Scientist: The target is a cysteine methyltransferase from an Acidobacteriota bacterium: MDSAIIRNEIYRIVRKIPRGSVLSYGDIGRIVGTGPRQVAAAMRACPAGLPWHRVVGAGGTIRTPGEYAWIQRERLIAEGIRFRGRGFSYDLYRWKTGKYPH

The starting nanobody, numbered sequentially, is: QVQLVESGGGSVQAGGSLRLSCAASGSISKDLIMGWFRQAPGKEREGVAALIVANGGTYYANSVKGRFTVSLDNAKNTVYLQMNSLKPEDTALYYCAALLPNPYVKKPGQKLIYWGQGTQVTVSA

A model of the two together, with the target as the first chain:
Amino acid sequence: MDSAIIRNEIYRIVRKIPRGSVLSYGDIGRIVGTGPRQVAAAMRACPAGLPWHRVVGAGGTIRTPGEYAWIQRERLIAEGIRFRGRGFSYDLYRWKTGKYPH
Amino acid sequence: QVQLVESGGGSVQAGGSLRLSCAASGSISKDLIMGWFRQAPGKEREGVAALIVANGGTYYANSVKGRFTVSLDNAKNTVYLQMNSLKPEDTALYYCAALLPNPYVKKPGQKLIYWGQGTQVTVSA
């Protein structure tokens, strides 16, 4: 499959994640037919304005480095996500509407 | 590439106010996140406030909510941190930062975060 097509599909999905919901790199990969590493690579090139903060690691983890981790956390808290320590319950906040897997 | 220069630090009694300024060397891109971070002696640097330039969204550490306000003046290419009701625990070296829009280095040598030199804030009891 063309990497540009997969990348654009990833961005289309991420752009639709509603406020207060998240998707993991793995779940996005399953939707578009690729792996979490390829999703992460696409996110590194994401366009301005994409809600990258709503893309999280497995189990509700923040995978972004350093200062970005703090910013991602604060943005998610402002959207109503309740953290416990460094993470949160992914299943509570996983985007469940439409055709995306649980 | 952006250079950041903080000013406005100083000494103040508890309950007082200070306004920090962060002047950017050029226009502040709508793609940027502008942040304030602080570091007290012997502690790790922590986030204080952030502003998403594209939509004006602001975010604060729980310890400063309701007391601190981050803002941007695009005409002056300057980010501000208004600090009210200051407490001794706010004593720290305060840094302005400009963060690229996504959290990953796209090419070798590219910096993700541009830091100012820091400005000292000291709050006495």
């Amino acid at each position: 499959m063309d990497s540009a097509i997969i990348r654009n599909e990833i961005y289309r999905i991420v752009r639709k994640i509603p406020r207060g919901s998240v998707l993991s790199y793995g779940d996005i990969g399953r939707i578009v037919g690729t792996g979490p590493r390829q999703v992460a690579a696409a996110m590194r090139a994401c366009p301005a304005g994409l809600p990258w903060h709503r893309v999280v690691g497995a189990g509700g983890t923040i995978r972004t480095p350093g200062e970005y981790a703090w910013i991602q956390r604060e943005r998610l808290i402002a959207e109503g996500i309740r953290f416990r320590g460094r993470g949160f319950s992914y299943d509570l906040y996983r985007w469940k509407t439409g055709k995306y897997p649980h | 590439q952006v250079q950041l220069v903080e000013s406005g630090g100083g000494s103040v009694q508890a309950g007082g106010s200070l306004r920090l300024s962060c002047a950017a060397s050029g226009s502040i891109s709508k793609d940027l996140i502008m942040g304030w971070f602080r570091q007290a002696p012997g502690k790790e640097r922590e986030g204080v406030a952030a502003l998403i330039v594209a939509n004006g969204g602001t975010y604060y550490a729980n310890s400063v909510k309701g007391r601190f306000t981050v803002s941007l003046d695009n005409a002056k290419n300057t980010v501000y941190l208004q600090m009210n009701s200051l407490k001794p625990e706010d004593t720290a070296l305060y840094y302005c930062a400009a963060l690229l829009p996504n959290p990953y280095v796209k090419k070798p040598g590219q910096k993700l975060i541009y830091w100012g030199q820091g400005t000292q804030v000291t709050v006495s009891a």

Colleague: Every structure and effect on binding here is a computed prediction, not a laboratory measurement.

Scientist: In the binder's CDR3 loop, Pro101 makes a backbone hydrogen bond to target Trp52. Does Pro101→Ala help or hurt?

Colleague: It is predicted to hurt. That bond survives, but other contacts go, including binder Arg45's salt bridge to target Glu67. Alanine may loosen the loop while offering nothing in return.

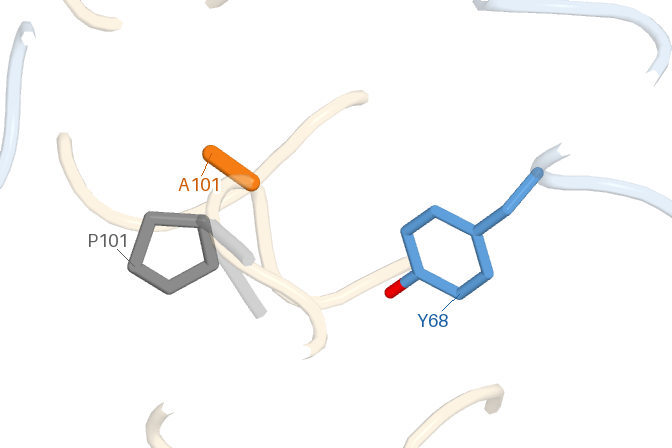
Pro101→Ala near target Tyr68, with the old side chain gray, the new one orange and target residues blue. In every panel, a dashed line is a polar contact in that particular model; a bond that most other predictions lack is treated as absent in the text.

Scientist: How would Pro101→Asp change engagement instead?

Colleague: It strengthens predicted engagement and becomes the running best. Aspartate keeps the backbone bond, adds another hydrogen bond to target Trp52 and forms a salt bridge with target Arg75. Its carboxylate seems well matched to this neighboring donor and positive charge.

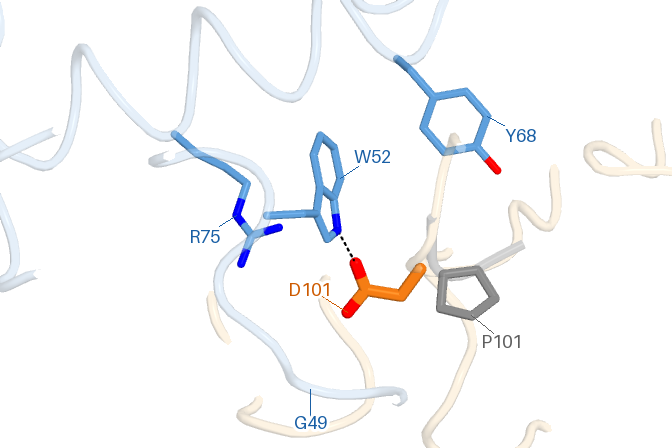
Pro101→Asp with target Trp52, Tyr68 and Arg75.

Scientist: Binder Tyr59, in CDR2, lies against target Glu74, Arg75 and Ala78, while CDR3's Pro103 touches target Trp52, Thr64 and Tyr68. Is Tyr59→Asp/Pro103→Leu better, worse or equivalent?

Colleague: A worse binder, by prediction. The pose shifts, with Leu103 meeting target Pro51 and His53. Asp59 pairs with target Arg73 but sits near Glu74, which may repel it. Either mutation could be responsible.

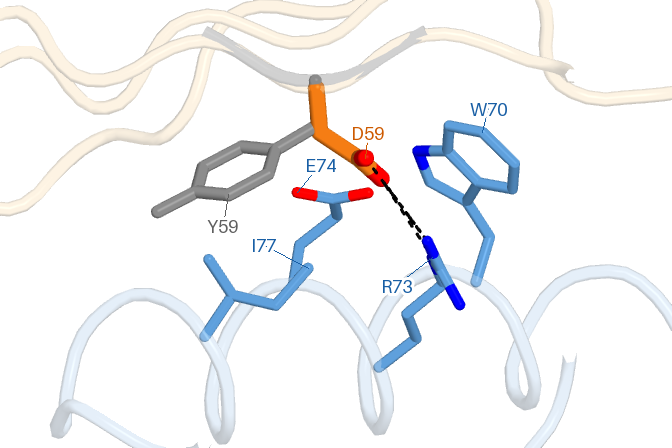
Tyr59→Asp near target Arg73 and Glu74, with the old binder overlaid on the new pose.

Scientist: In CDR3, Asn102 hydrogen-bonds to target Cys46's backbone, and Lys106 has no lasting contact. Does Asn102→Ala/Lys106→Glu bind less or more avidly than the running best?

Colleague: More avidly in the model, so both carry forward. Ala102 only grazes the target, and Glu106 finds no steady partner. Binder Asp31 gains contact with target Ala48, while binder Tyr104 loses its hydrogen bond to target Tyr25. These contacts don't explain the gain.

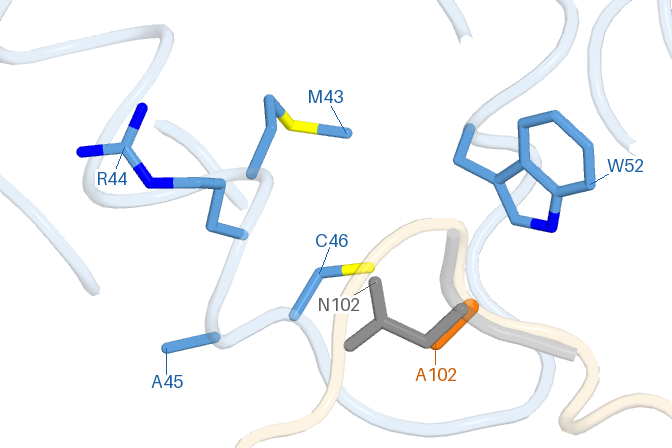
Asn102→Ala with target Cys46 and Trp52.

Scientist: CDR2's Ala50 touches target Trp70, and Tyr59 rests on the same target helix. Is Ala50→Tyr/Tyr59→Leu a weaker or stronger partner?

Colleague: Far weaker, the prediction suggests. Tyr50 reaches target Trp70 and Ile71, and Leu59 keeps tyrosine's partners. Crowding at 50 or losing the ring at 59 might matter, but the contacts don't settle it.

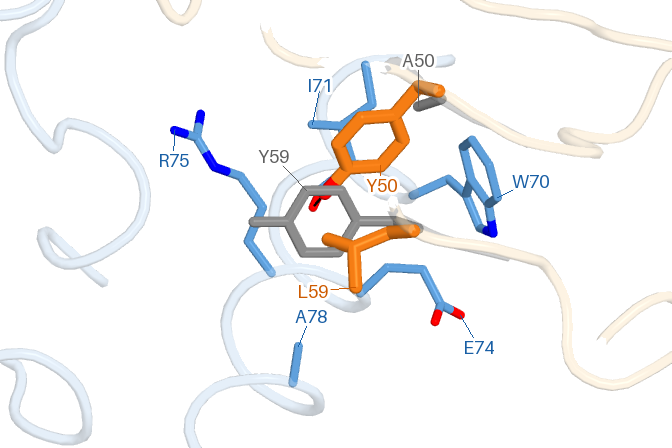
Ala50→Tyr/Tyr59→Leu with target Trp70, Ile71, Glu74 and Arg75.

Scientist: Binder Pro103 now leans on target Trp52. Is binding impaired by Pro103→Ala?

Colleague: Yes, predicted binding is impaired. Alanine touches target Met43 instead, and binder Leu112 loses its backbone hydrogen bond to target Tyr68. Proline's rigid ring probably helps shape the loop.

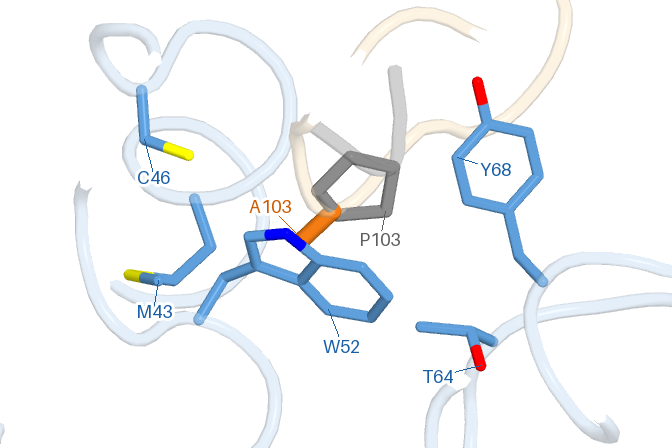
Pro103→Ala with target Met43, Trp52 and Tyr68.

Scientist: Binder Asp101 links target Trp52 and Arg75. Does Asp101→Leu help or hurt?

Colleague: It hurts badly in the prediction. Leucine touches target Ala48 and keeps the backbone bond, but forfeits the salt bridge and extra hydrogen bond. Hydrophobic contact appears a poor substitute.

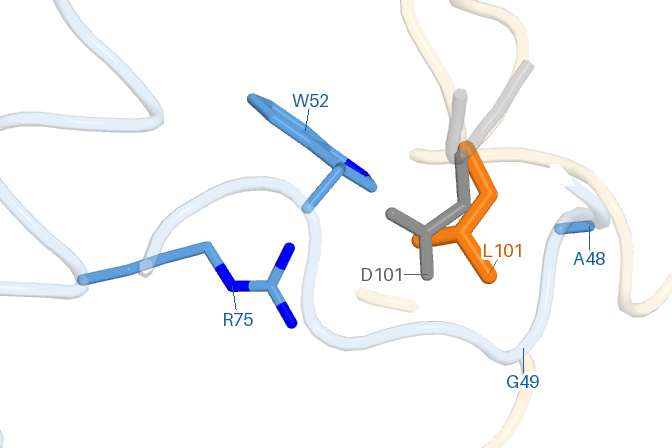
Asp101→Leu with target Ala48, Trp52 and Arg75.

Scientist: CDR3's Leu100 hydrogen-bonds through its backbone to target Tyr68. How would Leu100→Phe change engagement?

Colleague: Modelled engagement is about unchanged, so leucine stays. The bond persists, plausibly because it needs no particular side chain, and binder Pro103 regains contact with target Tyr68.

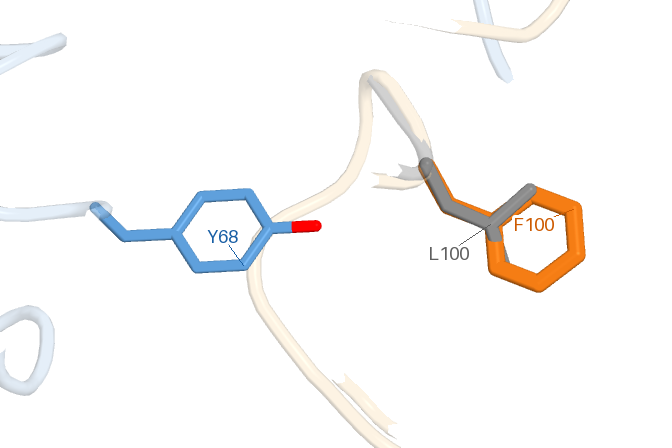
Leu100→Phe beside target Tyr68.

Scientist: CDR3's Ile113 sits against target Glu67 and Tyr68. Is Ile113→His better, worse or equivalent?

Colleague: Roughly equivalent as computed, and it isn't kept. Histidine hydrogen-bonds to target Tyr68, but binder Leu112's bond there disappears, along with some packing on target Trp70 and Ile71. Gains and losses may cancel.

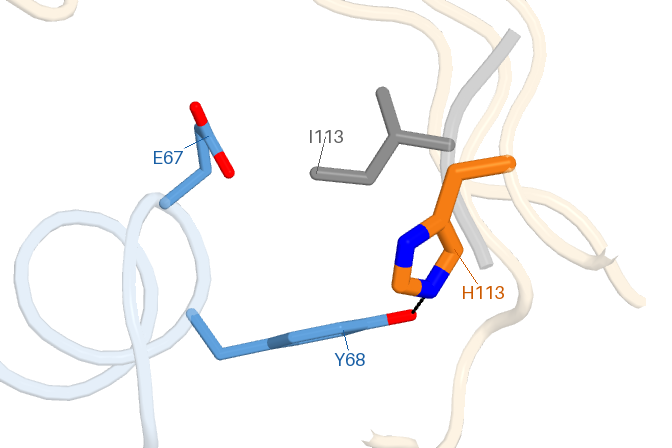
Ile113→His with target Glu67 and Tyr68.

Scientist: CDR3's Leu99 contacts target Tyr68 and Ile71. Does Leu99→Trp make a weaker or stronger partner?

Colleague: Weaker, it appears from the model. Tryptophan touches the same pair, but binder Leu100 loses its backbone bond to target Tyr68. The larger ring may displace the adjoining backbone.

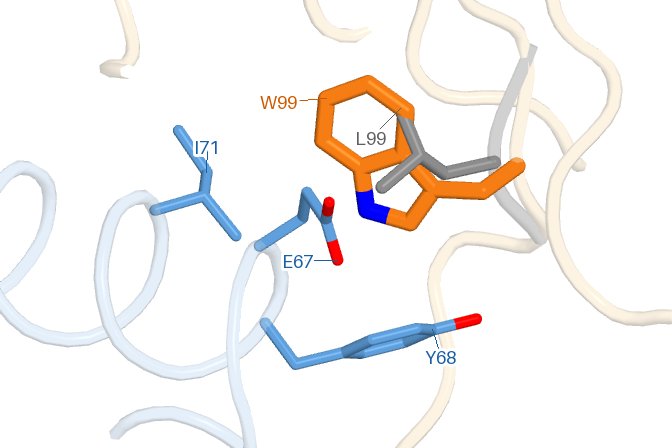
Leu99→Trp with target Glu67, Tyr68 and Ile71.

Scientist: CDR1's Ile33 touches target Ile71, and binder Ile113 still meets target Glu67 and Tyr68. Is binding impaired by Ile33→Tyr/Ile113→Tyr?

Colleague: Yes, severely, according to the prediction. Tyr113 keeps its partners, and Tyr33 adds target Trp52 and a hydrogen bond to Arg75, yet binder Leu99 loses target Ile71. Crowding is plausible, though neither mutation can be singled out.

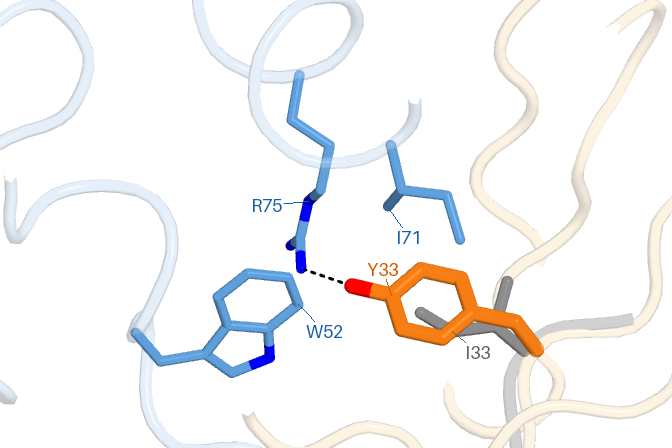
Ile33→Tyr with target Trp52, Ile71 and Arg75.

Scientist: Binder Leu100 has its backbone bond to target Tyr68, and CDR3's Tyr104 touches target Arg44 and Pro65. Does Leu100→Phe/Tyr104→Val bind less or more avidly?

Colleague: More avidly, by prediction, making it the running best. Phe100 reaches target Ala48, Val104 nestles against target Arg44, Ala45 and Cys46, and binder Val105 forms a backbone-to-backbone hydrogen bond with target Arg44. Since Leu100→Phe alone changes little, valine seems to make the difference, perhaps with phenylalanine's help. Its smaller size may let the backbones approach.

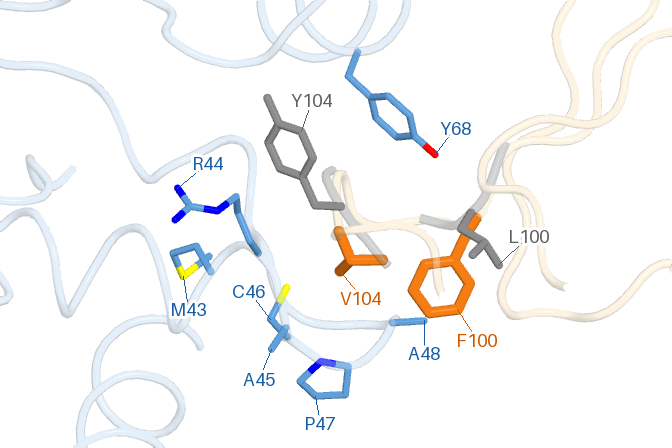
Leu100→Phe/Tyr104→Val with target Arg44, Ala45, Cys46, Ala48 and Tyr68.

Scientist: Binder Asp101 still holds target Trp52 and Arg75, while binder Ala102 brushes target Cys46, Pro47, Trp52 and Tyr68. Does Asp101→Ile/Ala102→Trp help or hurt?

Colleague: It is predicted to hurt greatly. Ile101 touches target Trp52 without any of aspartate's polar bonds, and Trp102 only skims the surface. Losing the carboxylate fits the Asp101→Leu result, though tryptophan may contribute.

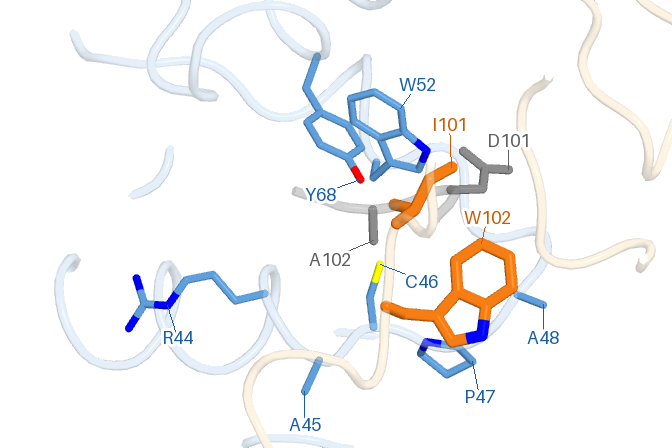
Asp101→Ile/Ala102→Trp near target Cys46 and Trp52, with the old binder overlaid on the new pose.

Scientist: Alongside those Asp101 bonds, binder Pro103 again contacts target Trp52, Thr64 and Tyr68. How would Asp101→Trp/Pro103→Met change engagement?

Colleague: It sharply weakens computed engagement. Trp101 hydrogen-bonds to target Pro47's backbone, and Met103's backbone pairs with target Arg44's. These apparently cannot replace what aspartate and proline provide.

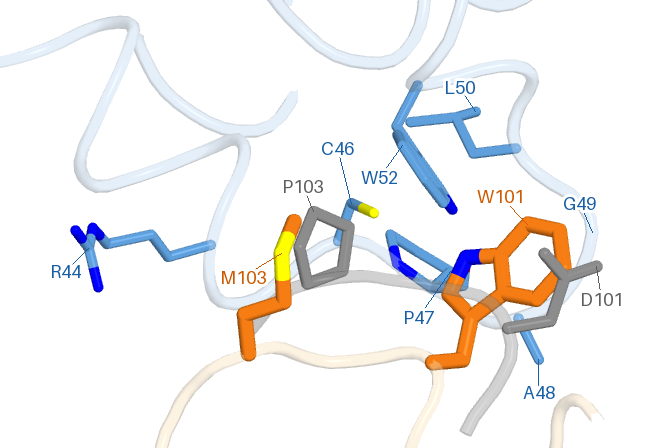
Asp101→Trp/Pro103→Met with target Arg44, Pro47 and Trp52.

Scientist: Binder Leu99 rests on target Tyr68 and Ile71, and Pro103 has those same three partners. Is Leu99→Tyr/Pro103→Glu better, worse or equivalent?

Colleague: A far worse binder in the prediction. This step yields no reliable pose, so contacts can't explain it, although single replacements at both positions also fare worse.

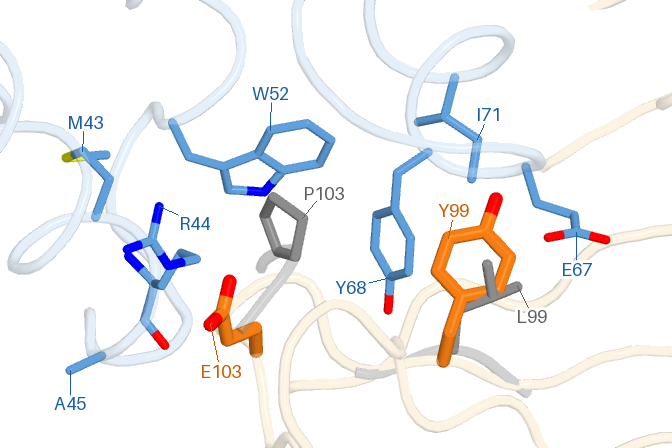
Leu99→Tyr/Pro103→Glu overlaid on the earlier design's pose, near target Trp52, Tyr68 and Ile71.

Scientist: Binder Tyr59 covers target Glu74, Arg75 and Ala78. Does Tyr59→Lys bind less or more avidly?

Colleague: Much less avidly, as modelled. Lysine touches the same residues without forming a salt bridge to target Glu74. A broad ring probably covers this helix better than a flexible, charged chain.

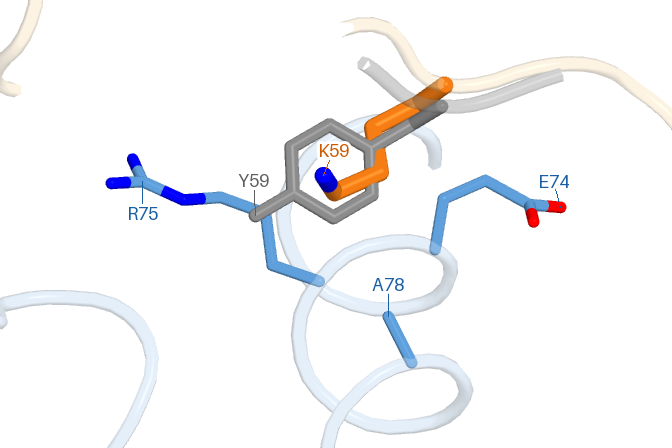
Tyr59→Lys with target Glu74, Arg75 and Ala78.

Scientist: With binder Tyr59 on that patch and Leu99 on target Tyr68 and Ile71, is Tyr59→Gln/Leu99→Tyr a weaker or stronger partner?

Colleague: Much weaker, the model suggests. Gln59 hardly reaches target Glu74, Tyr99 retains only target Ile71, and binder Ala50 and Ile52 lose target Trp70 and Arg75. Packing along the helix seems to loosen, through either mutation or both.

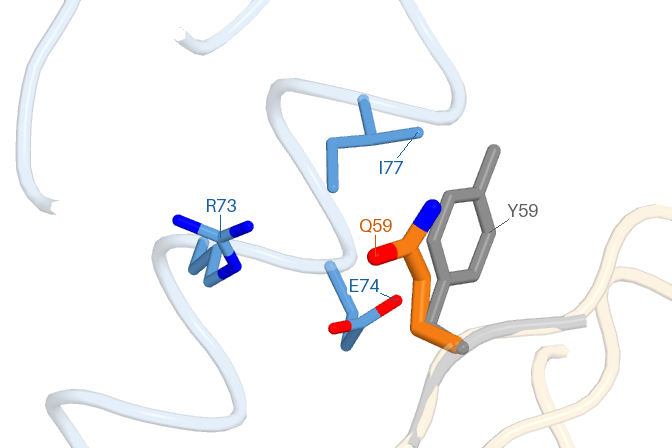
Tyr59→Gln near target Arg73, Glu74 and Ile77, with the old binder overlaid on the new pose.

Scientist: Which design is best overall?

Colleague: The one carrying Leu100→Phe/Pro101→Asp/Asn102→Ala/Tyr104→Val/Lys106→Glu, predicted to bind far better than the start, with a confidently modelled interface: QVQLVESGGGSVQAGGSLRLSCAASGSISKDLIMGWFRQAPGKEREGVAALIVANGGTYYANSVKGRFTVSLDNAKNTVYLQMNSLKPEDTALYYCAALFDAPVVEKPGQKLIYWGQGTQVTVSA

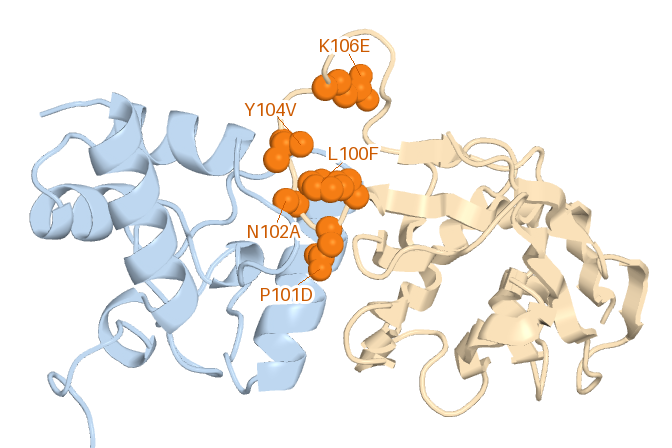
The final complex, with the target pale blue, the binder pale orange and side chains that differ from the start as orange spheres.

Scientist: What does this target want from a binder?

Colleague: The predictions favor aspartate at binder position 101, bridging target Trp52 and Arg75, tyrosine at 59 against target Glu74, Arg75 and Ala78, and proline at 103 beside target Trp52. They also favor compact valine at 104, in company with Phe100, along target Arg44 to Ala48. Binder Ala102 and Glu106 are supported only as a pair.

Medium-sized hydrophobic side chains at binder positions 33, 99 and 113 suit the target's Glu67, Tyr68 and Ile71, though histidine is tolerated at 113. The predictions argue against giving up the carboxylate at 101 or the rings at 59 and 103, and against enlarging Leu99. Tyrosines at 33, 50 and 113 also look risky, though each appears only alongside another mutation.